The target was the two-component-system connector protein AriR from Erwiniaceae.

Target sequence, possibly one domain: MDNGGQKIPVEIHQLIGNVAKELIRSGRSLTLDELTRALHRLSETAKDTAVRERSREIIALLLKRMH

Starting nanobody, numbered sequentially rather than by an antibody scheme: QVQLVESGGGLVQAGGSLRLSCAVSGRTSSIFAVGWFRQAPGKEREFVAGIVWSVGTTYVADSAKGRFTISRDNAKNSVYLQMDSLKPEDTALYYCAARVRYLTSSGRIEPIQDYWGQGTQVTVSS

The two are predicted to dock like this:
């Protein structure tokens, strides 16, 4: 199953981009594991409820879409 | 290379329980996530539950919330799906799948590959 029929919202792209920039700025490798750890931390601790929800949503997408 | 072997399927009465097991072997240090999927005859394969390897976060599909629980035994490299309050509509071939990531030599794009088990049949009679 692929993702060709579904468009990723701009808010999801922006959150992923912001996390990736922070990983690079902090000298960490940009890997799926590092991205997921950062998203997991945000899902637990971010002050903004929308950021927490979107972080969980990204992680869930990574689980649901196996081919 | 990652290999997955499912077990624990069978025939059970509605309201009953089963526990599925997924034994994972090979390059298990490369696993990002393991998930359970199911496919009923004439239907598309659907996600049931999954676990992210590095952080232990789990997700269960809406159709199974409150009834199914996913868990992991790190020492045995095994993932379990506990299925309670089974319904006839849970009848399906259940697959375990692992999402594996690699780091390219350039470090720019981490390729993702998914590996699947053979499936184990669950049949819930009314």
């Amino acid at each position: 199953m692929d993702n060709g029929g579904q468009k990723i919202p701009v808010e999801i792209h922006q959150l992923i981009g912001n996390v990736a920039k922070e990983l690079i700025r902090s000298g960490r490798s940009l890997t799926l594991d590092e991205l997921t750890r950062a998203l997991h931390r945000l899902s637990e601790t971010a002050k903004d409820t929308a950021v927490r929800e979107r972080s969980r949503e990204i992680i869930a997408l990574l689980l649901k879409r196996m081919h | 290379q990652v290999q997955l072997v499912e077990s624990g399927g069978g025939l059970v009465q509605a309201g009953g329980s089963l526990r599925l097991s997924c034994a994972v072997s090979g390059r298990t240090s490369s696993i990002f996530a393991v998930g359970w999927f199911r496919q009923a005859p004439g239907k598309e394969r659907e996600f049931v539950a999954g676990i992210v390897w590095s952080v232990g976060t789990t997700y269960v599909a809406d159709s199974a919330k409150g009834r199914f629980t996913i868990s992991r035994d790190n020492a045995k490299n095994s993932v379990y799906l506990q299925m309670d309050s089974l319904k006839p509509e849970d009848t399906a071939l259940y697959y375990c799948a692992a999402r594996v990531r690699y780091l390219t030599s350039s470090g720019r794009i981490e390729p993702i590959q998914d590996y699947w088990g053979q499936g184990t049949q669950v049949t819930v009679s009314s």

All structures and binding changes described here were computed, not measured.

## Round 1: Val55Gly/Arg99Leu

The predicted grip of the Val55Gly/Arg99Leu variant loosened sharply relative to the starting design. In the binder's CDR2, Val55 had rested against target Arg37 and His40. In CDR3, Arg99 had hydrogen-bonded to the backbone of target Leu62 and Arg65 and leaned on Met66. Glycine has no side chain to pack, and leucine's cannot donate hydrogen bonds, so either mutation could have hurt. The variant could not be placed reliably, leaving its contacts unknown.

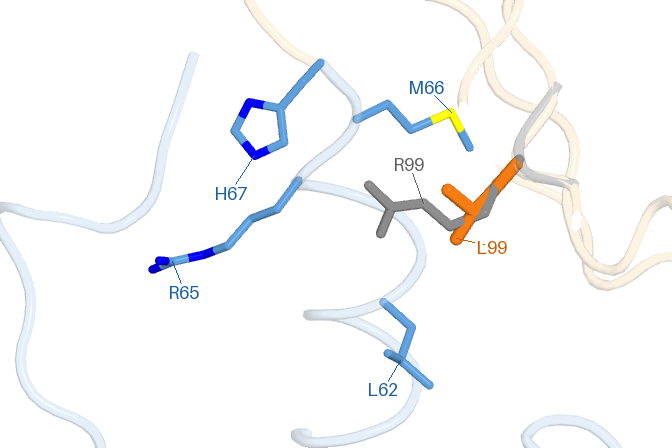
Arg99Leu overlaid on the earlier pose near target Leu62, Arg65, Met66 and His67, with the old side chain gray, the new one orange and target residues blue. Dashes in these pictures mark polar contacts in a single prediction; only those that persist from model to model count as bonds in the text.

## Round 2: Ser54Glu/Arg99Leu

Modelled binding strength for Ser54Glu/Arg99Leu was far lower than for the running best, still the starting design. Ser54 in CDR2 had only grazed target Thr36 and Arg37. Glutamate might in principle pair with that arginine, but no dependable pose emerged to show it. The mutation shared with round 1 cast suspicion on Arg99Leu without isolating it.

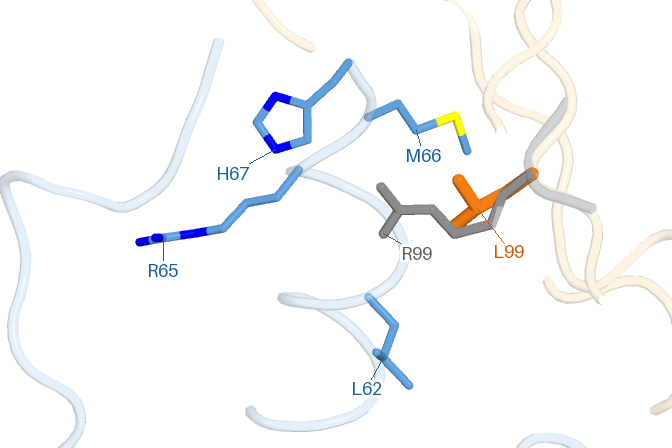
Arg99Leu superimposed on the earlier pose, beside target Leu62, Arg65, Met66 and His67.

## Round 3: Gly50Phe

With Gly50Phe introduced, the computed affinity fell. Gly50 in CDR2 had sat just within reach of target Leu63, which binder Phe47, Val52 and Tyr59 already surrounded. A phenyl ring probably overcrowded that spot, although the variant's placement was too uncertain to confirm this.

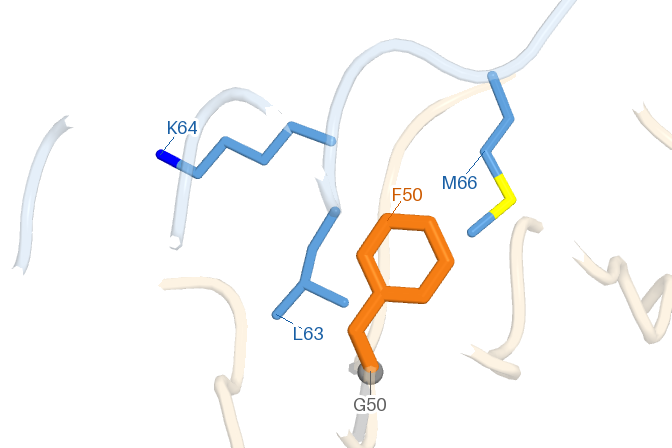
Gly50Phe laid onto the earlier pose, with target Leu63, Lys64 and Met66.

## Round 4: Val55Ser/Thr57Tyr/Arg99Leu/Glu110Ala

For Val55Ser/Thr57Tyr/Arg99Leu/Glu110Ala, predicted binding was much lower. Besides changing Val55 and Arg99, this replaced Thr57 in CDR2, which had hydrogen-bonded to target His40, and Glu110 in CDR3, which had lain against target Leu32 and bonded to its backbone. With so much altered and no trustworthy pose, no single mutation could be blamed.

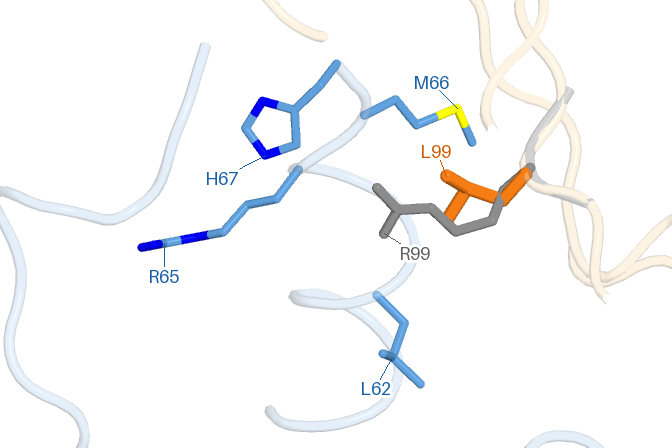
Arg99Leu from this variant on the earlier pose, with target Leu62, Arg65, Met66 and His67.

## Round 5: Val55Asp/Arg99Leu

The modelled grip of the Val55Asp/Arg99Leu variant slackened greatly. Aspartate near target Arg37 and His40 looked reasonable on charge, but the complex settled into no clear arrangement. Glycine, serine and aspartate at binder position 55 had now fared alike, always alongside Arg99Leu, so that position's own preference remained hidden.

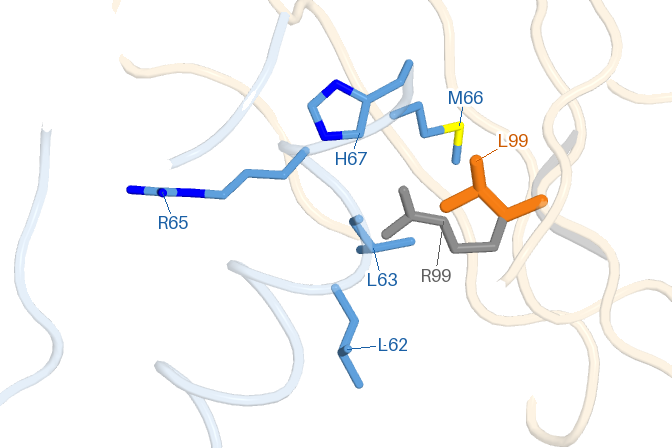
Arg99Leu mapped onto the earlier pose among target Leu62, Leu63, Arg65, Met66 and His67.

## Round 6: Arg99Leu/Arg101Ile

Predicted binding strength for Arg99Leu/Arg101Ile came out below that of the running best. Arg101 in CDR3 had formed a salt bridge with target Asp33, and the aliphatic replacements could supply neither that nor Arg99's hydrogen bonds. The drop was nevertheless smaller than in the earlier Arg99Leu variants, and there was no reliable structure to say why.

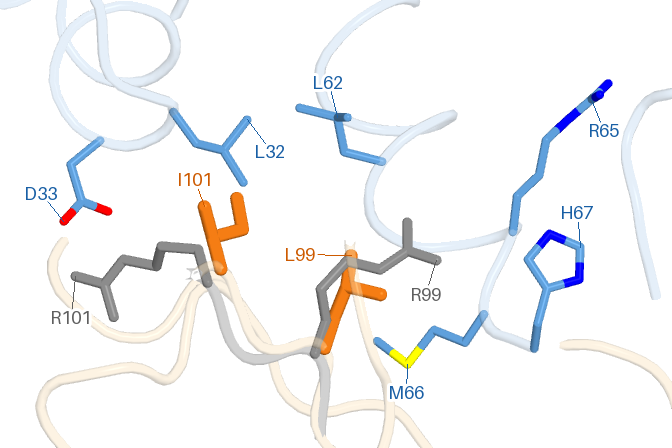
Arg99Leu/Arg101Ile overlaid on the earlier pose, with target Leu32, Asp33, Leu62, Arg65, Met66 and His67.

## Round 7: Phe32Tyr/Ala33Val

Once Phe32Tyr/Ala33Val was introduced, expected affinity dropped steeply. In CDR1, Phe32 had nestled against target Leu32, Thr36 and Leu62, while Ala33 had brushed target Leu63 and Met66. The new contacts were unresolved. Burying a hydroxyl in a largely nonpolar patch could have been costly, as could wedging in a branched valine.

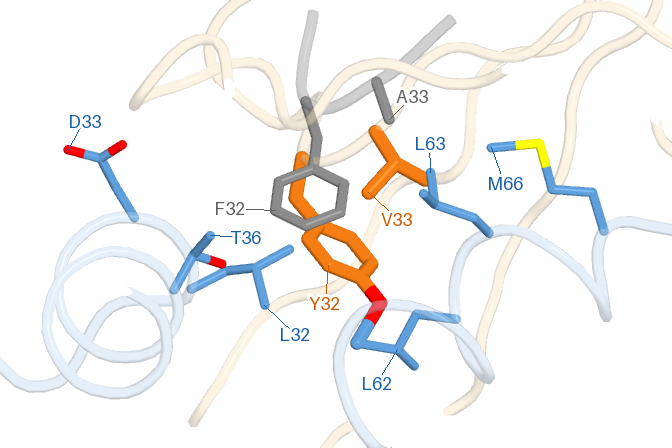
Phe32Tyr/Ala33Val with target Leu32, Asp33, Thr36, Leu62, Leu63 and Met66.

## Round 8: Phe32Tyr/Tyr59Trp/Ala97Asp/Arg99Leu

For Phe32Tyr/Tyr59Trp/Ala97Asp/Arg99Leu, computed binding was far weaker. Tyr59 in CDR2 had covered target Ala60 and Leu63, and Ala97 in CDR3 had skimmed target Met66. Tryptophan added bulk, aspartate brought charge near a greasy side chain, and the other mutations were already suspects. Without a credible pose, their effects could not be separated.

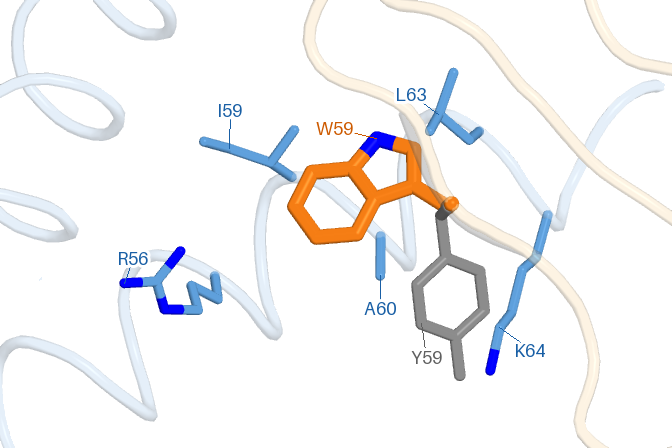
Tyr59Trp set onto the earlier pose near target Arg56, Ile59, Ala60, Leu63 and Lys64.

## Round 9: Ser29Phe/Ala33Ser/Val55Gly/Glu110Leu

The Ser29Phe/Ala33Ser/Val55Gly/Glu110Leu variant was predicted to hold the target more loosely. Ser29 in CDR1 had made no lasting contact, and Ala33 only marginal ones. Losing Val55's packing or Glu110's hydrogen bond to target Leu32 was a plausible cause, but the binding geometry stayed uncertain. The starting design remained the running best.

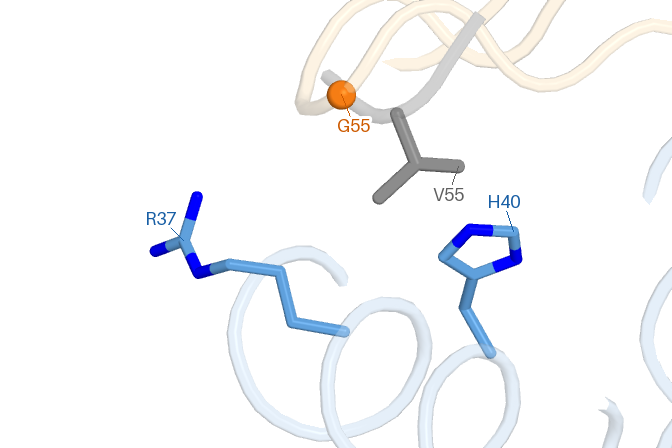
Val55Gly next to target Arg37 and His40.

## Round 10: Ser54Ala/Thr57Ile

Modelled binding strength for Ser54Ala/Thr57Ile was higher than for the running best, and both mutations were carried forward. Thr57's hydrogen bond to target His40 gave way to Ile57 packing against target His40 and Ile59, while Ala54 only just reached target Arg37. An exposed hydrogen bond competes with water, so nonpolar coverage may have been worth more here, though neither mutation was tested alone.

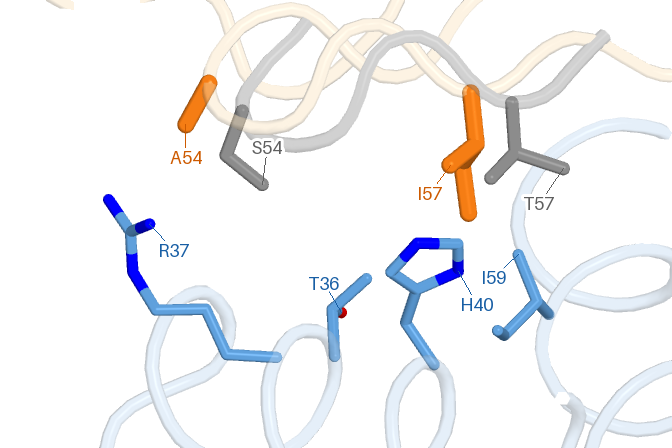
Ser54Ala/Thr57Ile with target Thr36, Arg37, His40 and Ile59.

## Round 11: Arg101Ile

With Arg101Ile added, predicted affinity rose greatly, making this the running best. The salt bridge to target Asp33 disappeared, and Ile101 settled against target Leu32. The pose shifted too: binder Ala33 met target Leu63 and binder Ala54 met target Asp33 and Thr36, while binder Phe32 left target Leu32.

Hydrophobic contact and the reseating apparently outweighed the charge pair. This also pointed to Arg99Leu as the liability in round 6, although the backgrounds differed.

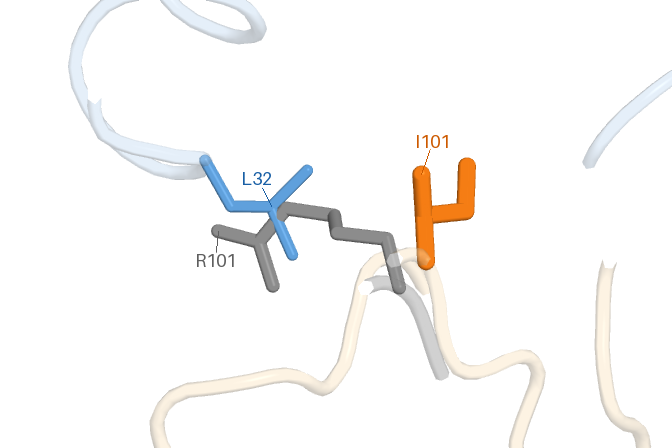
Arg101Ile beside target Leu32, with the old binder laid onto the new pose.

## Round 12: Val52Glu

For Val52Glu, computed binding was lower. Val52 in CDR2 had lightly touched target Thr36, Ile59 and Leu63, whereas glutamate reached target His40, packing and hydrogen-bonding there. Binder Val55 traded target His40 for Thr36, binder Phe32 lost target Thr36, and binder Tyr59 lost target Ile59. The new bond probably did not repay the disturbed packing and the charge in a mostly nonpolar site.

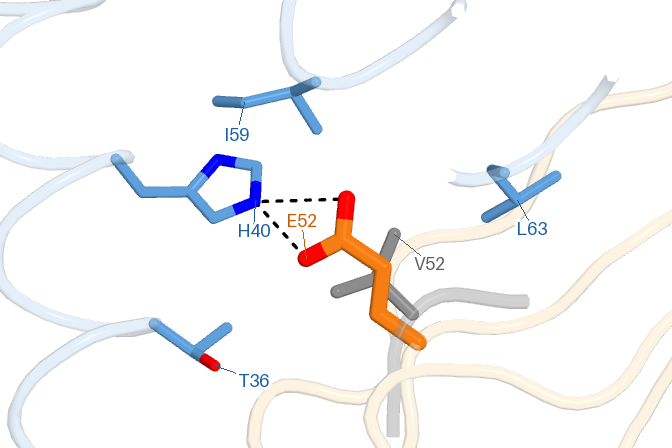
Val52Glu among target Thr36, His40, Ile59 and Leu63.

## Round 13: Arg108Gly

The predicted grip of the Arg108Gly variant neither tightened nor loosened appreciably. This CDR3 position had no persistent contact with the target as either residue, which likely explained the tolerance. The mutation was not kept.

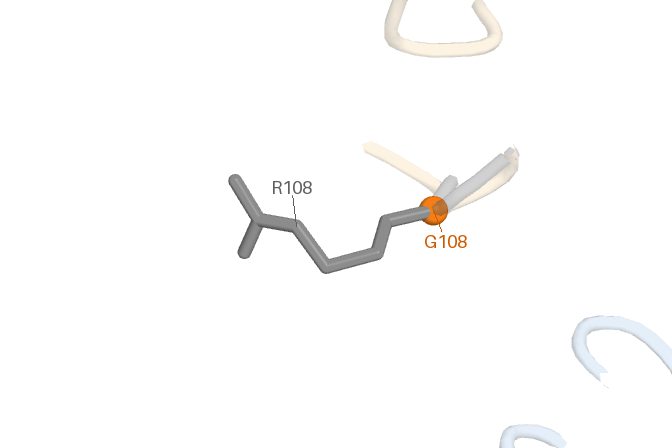
Arg108Gly, with no target residue near enough to draw.

## Round 14: Ser105Arg

Computed binding strength for Ser105Arg seemed level with the running best, which stayed in place. Ser105 in CDR3 had grazed target Ile24 and Leu30, and arginine grazed only Leu30. At this edge of the interface, the long side chain could presumably extend into solvent.

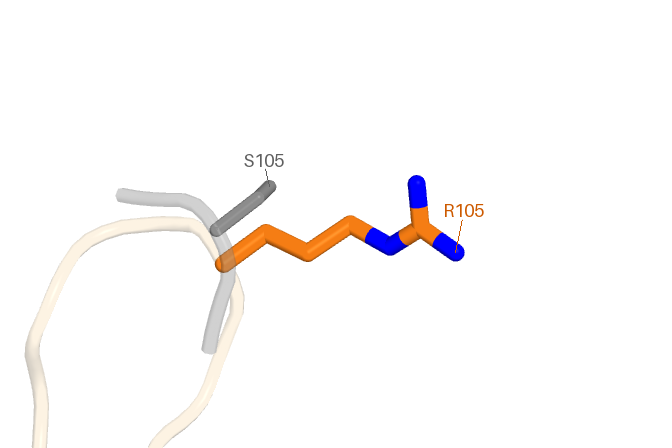
Ser105Arg, with no target residue within drawing distance.

## Round 15: Ala54His

With Ala54His introduced, modelled affinity declined. Ala54 had fitted against target Asp33 and Thr36. Histidine instead contacted target Leu32 and Asp33 and made a backbone hydrogen bond to target Arg37, while binder Val55 picked up target Thr36. These contacts did not explain the decline; the ring may simply have been too bulky.

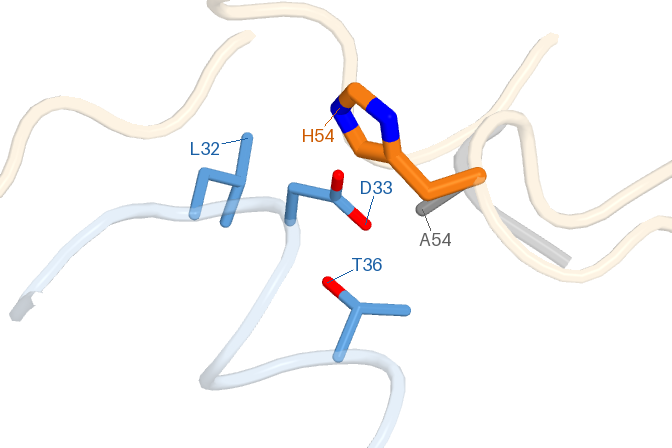
Ala54His against target Leu32, Asp33 and Thr36.

## Round 16: Ala33Gly/Thr104Ser/Ser105Arg/Pro111Gly

For Ala33Gly/Thr104Ser/Ser105Arg/Pro111Gly, predicted binding was higher, and all four mutations joined the running best. Ala33 had pressed on target Leu63, whereas Gly33 merely brushed it and Met66. In CDR3, positions 104 and 105 stayed in marginal contact around target Leu30, Gly111 gave up proline's contact with target Gly5, and Leu103 came away from target Leu30.

The gains appeared at unchanged residues: binder Phe32 reached target Ile59 and Leu63, and binder Val52 closed onto that same leucine. Removing a methyl group or freeing the loop may have let them sit closer, but no single mutation could be credited. Ser105Arg alone had been roughly neutral.

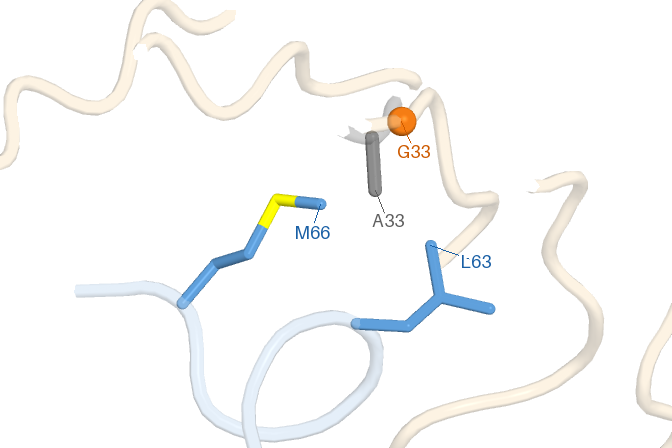
Ala33Gly near target Leu63 and Met66.

## Round 17: Gly50Glu

The computed grip of the Gly50Glu variant loosened, so the mutation was dropped. Glutamate lay against target Leu63, which glycine had scarcely reached, and binder Val55 gained target Thr36. However, framework Phe37 and Phe47 both lost target Lys64, and binder Tyr59 lost target Ile59. Together with round 3, this suggested that a large side chain here, aromatic or charged, interfered with its neighbours' packing.

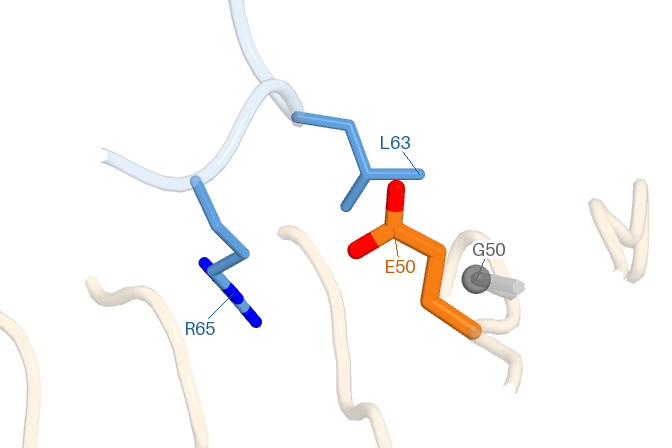
Gly50Glu with target Leu63 and Arg65.

## What the predictions favored

The overall best design came from round 16 and was predicted to bind far better than the start. It carried Ala33Gly/Ser54Ala/Thr57Ile/Arg101Ile/Thr104Ser/Ser105Arg/Pro111Gly.

Final sequence: QVQLVESGGGLVQAGGSLRLSCAVSGRTSSIFGVGWFRQAPGKEREFVAGIVWAVGITYVADSAKGRFTISRDNAKNSVYLQMDSLKPEDTALYYCAARVIYLSRSGRIEGIQDYWGQGTQVTVSS

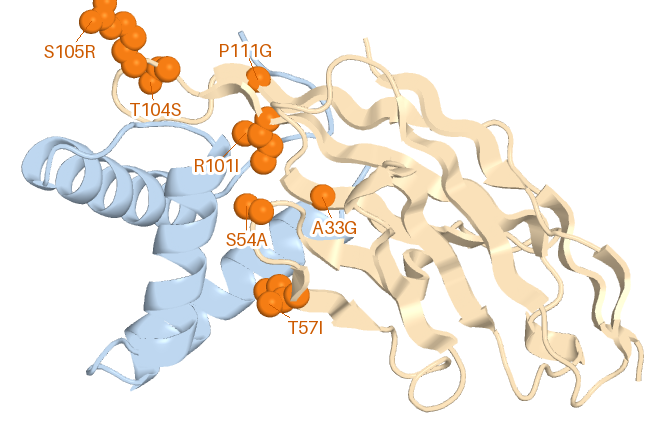
The whole final complex, with the target pale blue, the binder pale orange and side chains that differ from the start as orange spheres.

The predictions favored nonpolar coverage of the target's helices. In the confidently modelled final interface, binder Phe32, Val52 and Tyr59 gathered around target Leu63, binder Ile101 and Leu103 met target Leu32, and binder Val55 and Ile57 covered target His40. Isoleucine in place of arginine at binder position 101 was the only gain traced to a single mutation.

The target's C-terminal end was held by aromatics and hydrogen bonds. Framework Phe37, Phe47 and Trp116 between them covered target Lys64, Met66 and His67. Binder Arg99 bonded to the backbone of target Leu62 and Arg65, and binder Asp114 and Trp116 to that of target His67. Every Arg99Leu variant lost predicted affinity, so arginine looked worth keeping, although that mutation was never isolated.

Small residues were favored at binder positions 50 and 54, and probably 33, while 105 and 108 tolerated the changes tried. The predictions argued against bulk at those small positions, glutamate at 52 and, less certainly, tyrosine at 32. At positions 50, 52 and 54, even replacements that made new contacts weakened computed binding.